User: The target is the sulfur carrier protein ThiS from Bacillota: MVVEVRLYATLRRYTPTRPNGVITVEVPAGITVLDLVKKIEVDPTEIHLIMINGIGCELEKIICDGDRVGLFPPVGGG
The starting binder is a nanobody: EVQLLESGGGLVQAGDSLRLSCAASGRIFKEFAMGWFRQAPGKEREFVAAIDRFEGTTYYADSVKGRFTISRDNAKNTVYLQMNSLKPEDTAIYYCAAKLGINLRLIRRAERYDYWGQGTQVTVSS

The two are predicted to dock like this:
């Protein structure tokens, strides 16, 4: 299945040449957000908020084909 | 799912050039970092070269730097390895691989690549 991932704020350092922080990934069907995060090699401890299609969810949420996954870090105190 | 097929291997003499190609299936080829690895008889698989998905930043093993050039054509879903000034020690099976993960510090690590081709033999005689 194909999923769009948008990285916000400090997480955009993983994609420094992508000014919008968006990547598209092909992954097996039936995986969770946590599985996706591990697959793309983002440290799960850096993620505070997850949204799928604009709706907040937990790392255990199962992802569907065509989903838009937003990953947000903790609010950084400089 | 992604399938990778290497071609262009063969038997050549030292000093010759070869160009390897790796054709990829799949809709999102441009979203993968692509790499070449090689394995000589009795040795572990080793990193040769890689090219990032975004600006095409390239990475090379020290043993091939200046002789080999990796490139990609996203319109043709193909990655290339131009191998110049070949030496007998370049003799190996060459594997194309695709990496989904975005941590470029891991681009040289074979265990971090998600899809692999079957390999193509390159033999360089003296």
């Amino acid at each position: 299945m194909v999923v769009e991932v948008r990285l916000y704020a400090t997480l955009r350092r993983y994609t420094p040449t992508r000014p919008n922080g968006v990547i598209t990934v092909e992954v097996p069907a039936g995986i969770t957000v946590l599985d996706l995060v591990k697959k793309i090699e983002v440290d799960p401890t850096e993620i505070h908020l997850i949204m799928i299609n604009g709706i907040g969810c937990e790392l255990e949420k199962i992802i569907c084909d065509g989903d838009r996954v937003g990953l947000f870090p903790p609010v950084g105190g400089g | 799912e992604v399938q990778l097929l290497e071609s262009g291997g063969g038997l050549v003499q030292a000093g010759d050039s070869l160009r390897l190609s790796c054709a990829a299936s799949g809709r999102i080829f441009k979203e993968f970092a692509m790499g070449w690895f090689r394995q000589a008889p009795g040795k572990e698989r080793e990193f040769v070269a890689a090219i990032d998905r975004f600006e095409g930043t390239t990475y090379y093993a020290d043993s091939v730097k200046g002789r080999f050039t990796i490139s990609r054509d996203n319109a043709k879903n193909t990655v290339y390895l131009q191998m110049n000034s070949l030496k007998p020690e370049d003799t190996a099976i060459y594997y194309c691989a695709a990496k989904l993960g975005i941590n470029l510090r891991l681009i040289r690590r074979a265990e971090r690549y998600d899809y692999w081709g079957q390999g193509t033999q390159v033999t360089v005689s003296s």
Where is the site?

Expert: It spans a target loop at Thr15 to Arg18, a strand at Ile23 to Glu26, helical Tyr14, Lys39 and Ile40, and the adjoining Glu41 and Val42. Numbering is sequential along each chain, not by an antibody scheme. All structures and effects on binding here are computed predictions, not measurements.

User: The first round is Leu100→Val, in the binder's CDR3. How does its affinity compare with the start?

Expert: It is predicted to outperform the start and becomes the incumbent. With leucine, the nanobody has no reliable placement on the target. Valine settles against target Val25 and Lys39, so a compact hydrophobic side chain may fit there more easily.

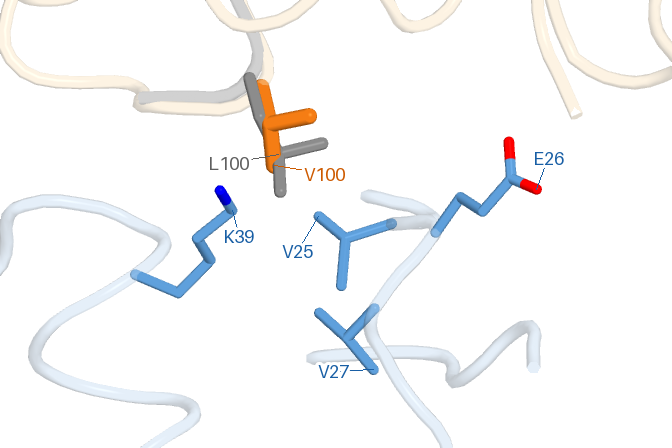
Leu100→Val near target Val25, Glu26, Val27 and Lys39, with the old side chain gray, the new one orange and target residues blue. Throughout, dashed lines are the polar contacts of just the one model drawn; only those that persist from model to model count as bonds in the text.

User: After Arg27→Phe in CDR1, does the binder attach better?

Expert: No, it is predicted to attach far less well. Arginine only grazes target Val2, yet with phenylalanine no dependable pose emerges. So faint a contact does not explain the loss.

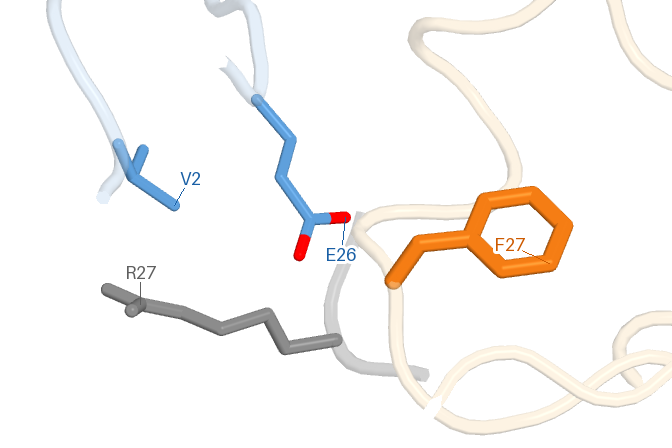
Arg27→Phe near target Val2 and Glu26, with the variant laid onto the earlier design's pose.

User: Would Tyr115→Trp in CDR3 be worth keeping?

Expert: No, predicted binding declines. Tyrosine brushes target Glu26, while tryptophan rests against it, as does binder Phe32. Binder Ile102 gains a backbone hydrogen bond to target Glu41 but leaves Val42, and the binder also loses a hydrogen bond to Thr24 and packing on Tyr14. The larger ring may shift the interface unfavorably.

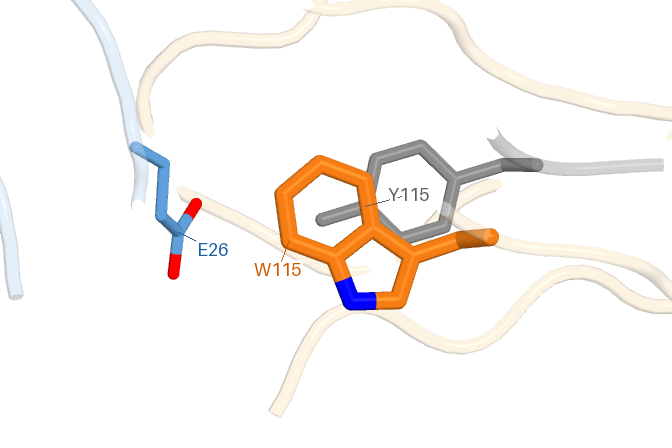
Tyr115→Trp beside target Glu26.

User: How does Phe32→Tyr in CDR1 compare with the incumbent?

Expert: Its predicted affinity is a close match, so the incumbent stays. The added hydroxyl turns a marginal contact with target Glu26 into a hydrogen bond, perhaps only replacing one that water would supply.

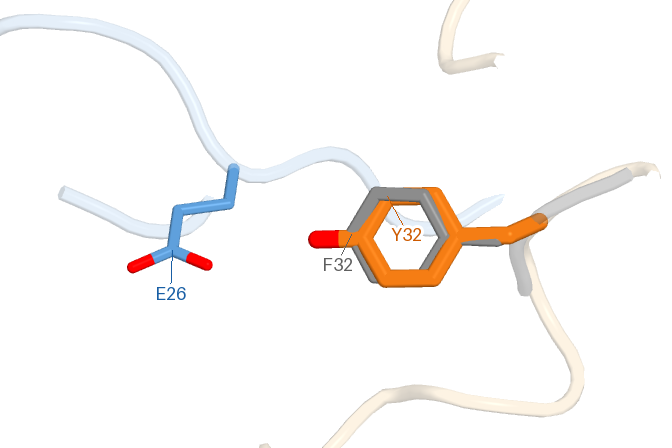
Phe32→Tyr beside target Glu26.

User: Does Leu106→Val in CDR3 improve attachment?

Expert: No, modelled attachment weakens. Leucine lies against target Glu41, which the shorter valine hardly reaches, and binder Asn103 comes off target Tyr14. Leucine's reach seems useful.

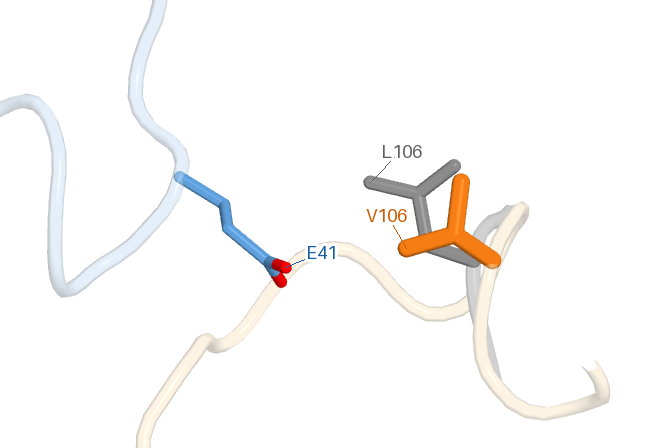
Leu106→Val beside target Glu41.

User: Is Leu106→Lys worth adopting?

Expert: No, binding is expected to decline. Despite its opposite charge, lysine only skims target Glu41 and forms no salt bridge. Binder Glu31 pairs with target Arg18, but Asn103 again leaves Tyr14. Length and charge apparently cannot replace leucine's packing.

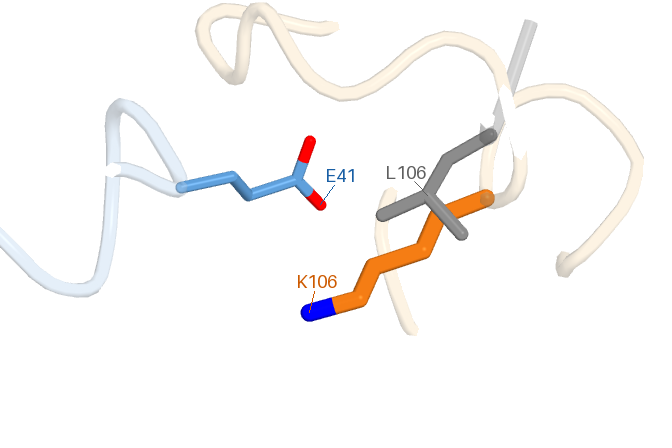
Leu106→Lys beside target Glu41.

User: Where does Val100→Ala stand against the incumbent?

Expert: It falls short in predicted affinity. Alanine gives up valine's packing on target Val25 and Lys39 and finds no lasting contact, although binder Glu31 gains the bridge to Arg18. A lone methyl is probably too small for this spot.

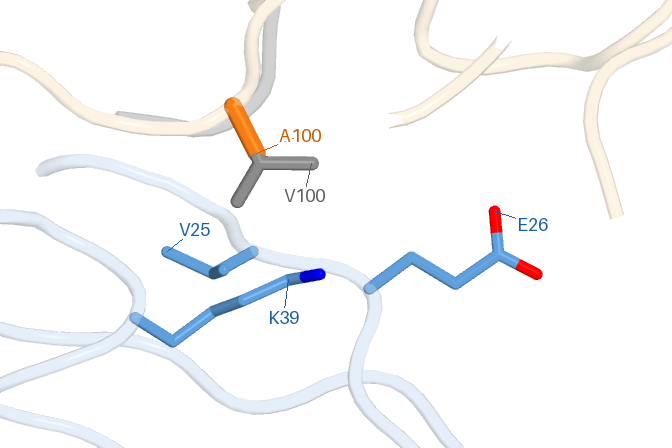
Val100→Ala near target Val25, Glu26 and Lys39.

User: With Glu31→Ile in CDR1, is attachment better?

Expert: No, it is predicted to be much poorer. Glutamate lies on target Thr24 and hydrogen bonds to its backbone, while isoleucine leaves the binder's placement uncertain. This position likely needs a polar side chain.

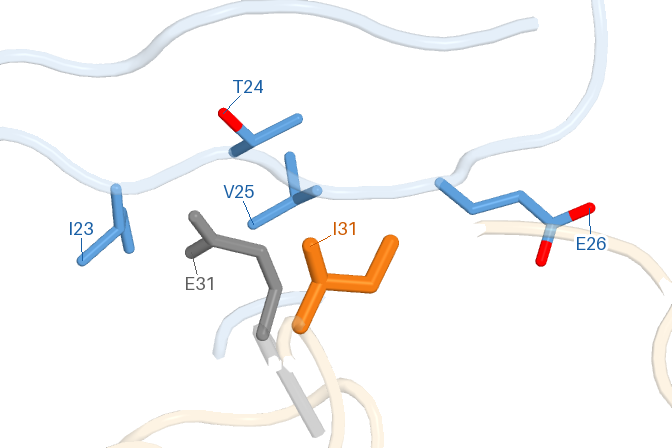
Glu31→Ile near target Ile23, Thr24, Val25 and Glu26.

User: Should Lys99→Ser in CDR3 be kept?

Expert: No, computed binding drops. Lysine forms a salt bridge with target Glu41, whereas short, neutral serine holds no consistent contact. Binder Val2 and Arg27 pick up target Glu26, and Arg27 also pairs with Asp65, but packing on target Ile23 and Tyr14 goes. Losing the charge pair may let the binder slide.

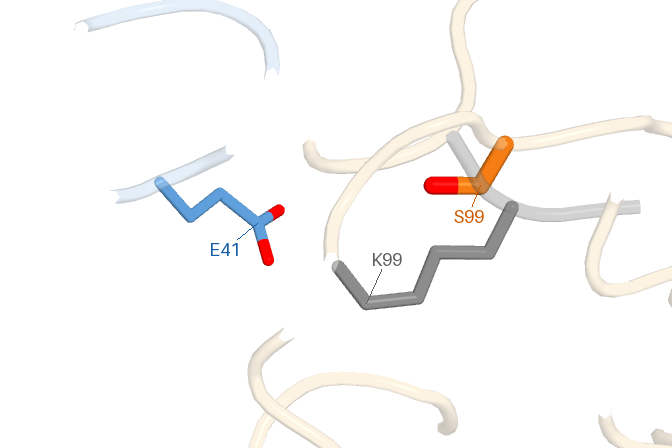
Lys99→Ser near target Glu41.

User: How does Asp52→Glu in CDR2 compare?

Expert: It is predicted to be about level, and the incumbent stays. Both acids merely graze target Thr17. The binder's Glu31 bridge to Arg18 appears and its Asn103 contact with Tyr14 disappears, as with Leu106→Lys, so that exchange probably does not explain the decline there.

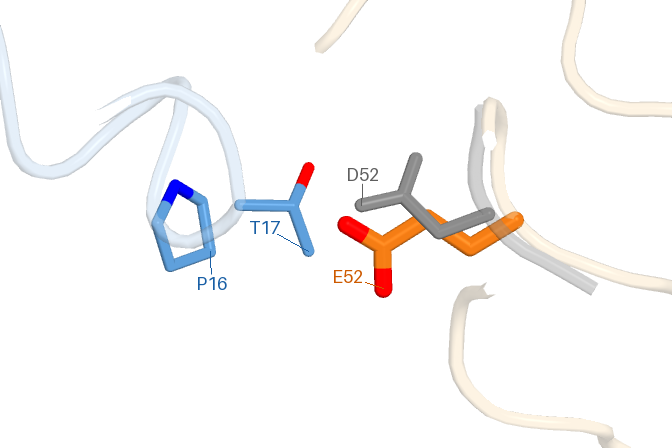
Asp52→Glu near target Pro16 and Thr17.

User: Does the binder attach better after Glu55→Asp, also in CDR2?

Expert: Yes, it is predicted to attach better, and this becomes the incumbent. Glutamate has no persistent contact, while the shorter aspartate sits against target Thr17. Binder Phe54 gains packing on Thr15 and Thr17, and Glu31 swaps its Thr24 hydrogen bond for the Arg18 bridge. Contacts with target Val42 and Tyr14 are lost, but closer seating of CDR2 plausibly outweighs them.

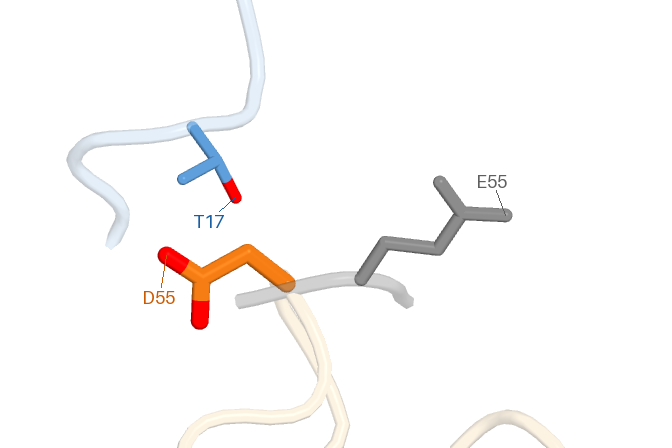
Glu55→Asp beside target Thr17.

User: Would Leu106→Ile be worth keeping?

Expert: No, predicted binding declines sharply. Both isomers lie against target Glu41, so the contacts do not account for it. Branching next to the backbone might suit this part of CDR3 poorly.

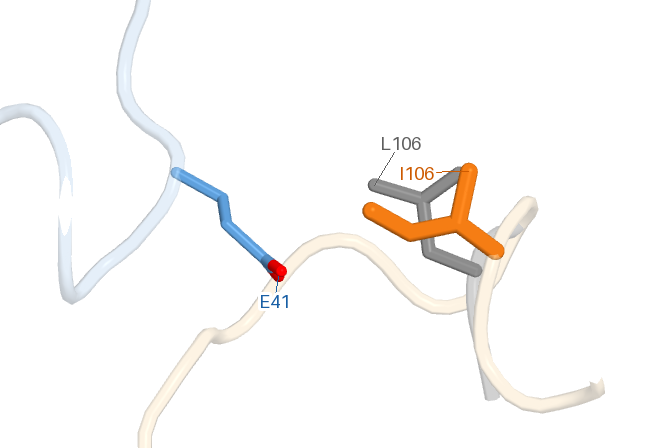
Leu106→Ile beside target Glu41.

User: How does Tyr115→Arg measure up?

Expert: It outperforms the incumbent in predicted affinity and takes its place. Tyrosine by now hydrogen bonds to the backbone of target Glu26, whereas arginine forms a salt bridge with its carboxylate. Binder Val2 and Phe32 also engage Glu26, and Phe54 reaches target Ile23, though Ile28 leaves Val25. Complementary charge seems to serve here better than tryptophan's bulk.

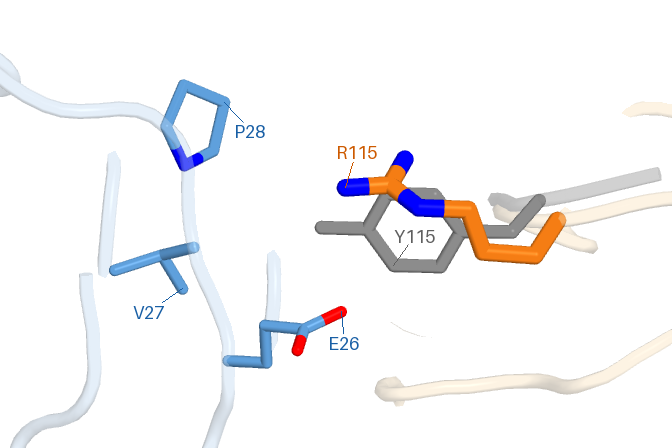
Tyr115→Arg near target Glu26, Val27 and Pro28.

User: Is attachment better with Phe54→Ile in CDR2?

Expert: No, it is modelled as far weaker. Phenylalanine covers target Thr15, Pro16, Thr17, Arg18 and Ile23, with a backbone hydrogen bond to Thr17. Isoleucine retains only Arg18, suggesting that the broad ring is what seats CDR2.

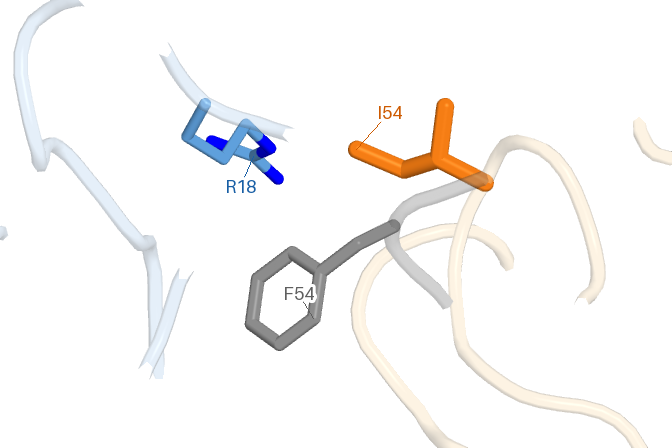
Phe54→Ile near target Arg18, with the old binder laid onto the new pose.

User: Is Ile28→Ser in CDR1 worth adopting?

Expert: No, expected binding falls steeply. Isoleucine presses against target Glu26, which serine scarcely meets, and binder Phe54 loses target Ile23. The hydrophobic bulk may both cover Glu26's carbon chain and brace CDR1.

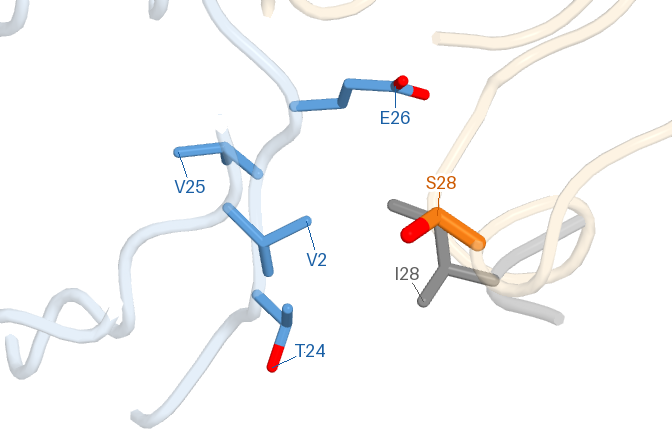
Ile28→Ser near target Val2, Thr24, Val25 and Glu26.

User: How does Lys99→Asn compare with the incumbent?

Expert: It falls far short in predicted affinity. Lysine's salt bridge to target Glu41 goes, and no trustworthy pose remains. Like serine, asparagine is polar but lacks the reach and charge that this position appears to need.

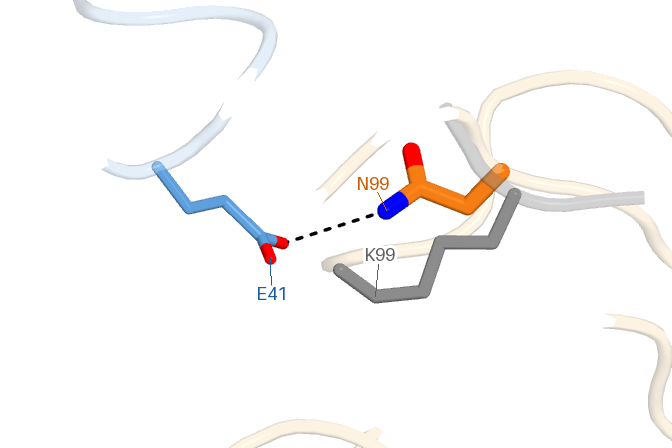
Lys99→Asn near target Glu41.

User: Does Val100→Ile make the binder attach better?

Expert: No, it is predicted to attach less well. Isoleucine keeps valine's contacts with target Val25 and Lys39, but binder Phe32 comes off Glu26. With alanine and leucine also poorer, the space seems sized for valine.

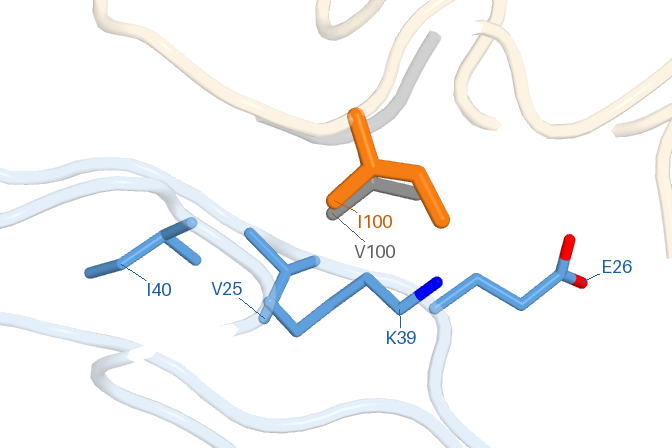
Val100→Ile near target Val25, Glu26, Lys39 and Ile40.

User: Would Phe54→Leu be worth keeping?

Expert: No, computed binding declines greatly. Like isoleucine, leucine holds only target Arg18, losing the ring's packing on Thr15 through Thr17 and Ile23, along with the backbone hydrogen bond. Hydrophobicity alone appears insufficient.

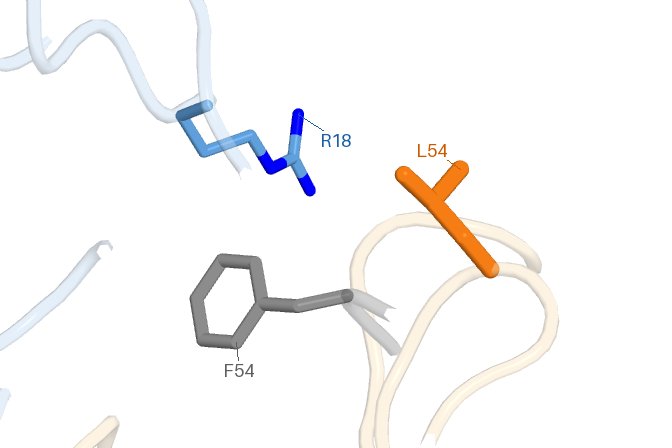
Phe54→Leu near target Arg18, with the old binder laid onto the new pose.

User: Which design is best overall?

Expert: The incumbent carrying Leu100→Val/Glu55→Asp/Tyr115→Arg has a confidently modelled interface and is predicted to bind far better than the start. Its sequence is: EVQLLESGGGLVQAGDSLRLSCAASGRIFKEFAMGWFRQAPGKEREFVAAIDRFDGTTYYADSVKGRFTISRDNAKNTVYLQMNSLKPEDTAIYYCAAKVGINLRLIRRAERYDRWGQGTQVTVSS

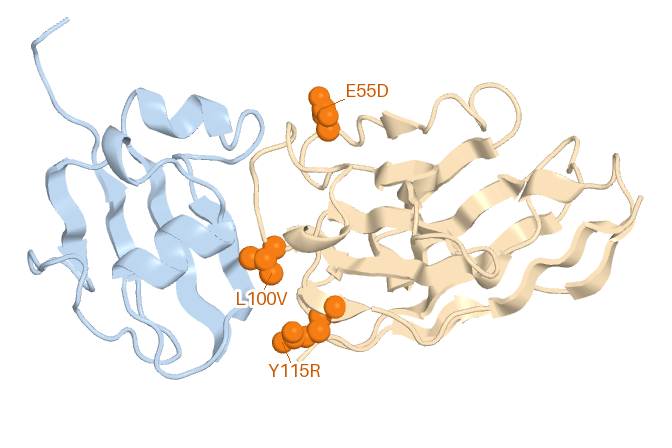
The whole final complex, target pale blue and binder pale orange, with side chains that differ from the start as orange spheres.

User: What does this target want from a binder?

Expert: The predictions favor complementary charges around closely fitted packing. Binder Lys99 and Arg112 pair with target Glu41, Arg115 with Glu26, Asp114 with Lys39, and Glu31 with Arg18, while also hydrogen bonding to Thr24's backbone. Binder Ile102 lies on target Tyr14, Ile23 and Val42 and makes a backbone hydrogen bond with Ile40, though positions 102, 112 and 114 are untested.

For shape, they favor the binder's Phe54 ring across the target's Thr15 to Arg18 loop, with the short Asp55 beside it. They also favor compact Val100 against target Val25 and Lys39, bulky Ile28 on Glu26, and Leu106 on Glu41. Binder positions 32 and 52 tolerate the conservative swaps tried.

The predictions argue against short neutral residues at binder position 99, aliphatic replacements at 54, resizing Val100, shrinking Ile28, replacing Leu106 even with its isomer, and putting phenylalanine at 27, isoleucine at 31 or tryptophan at 115.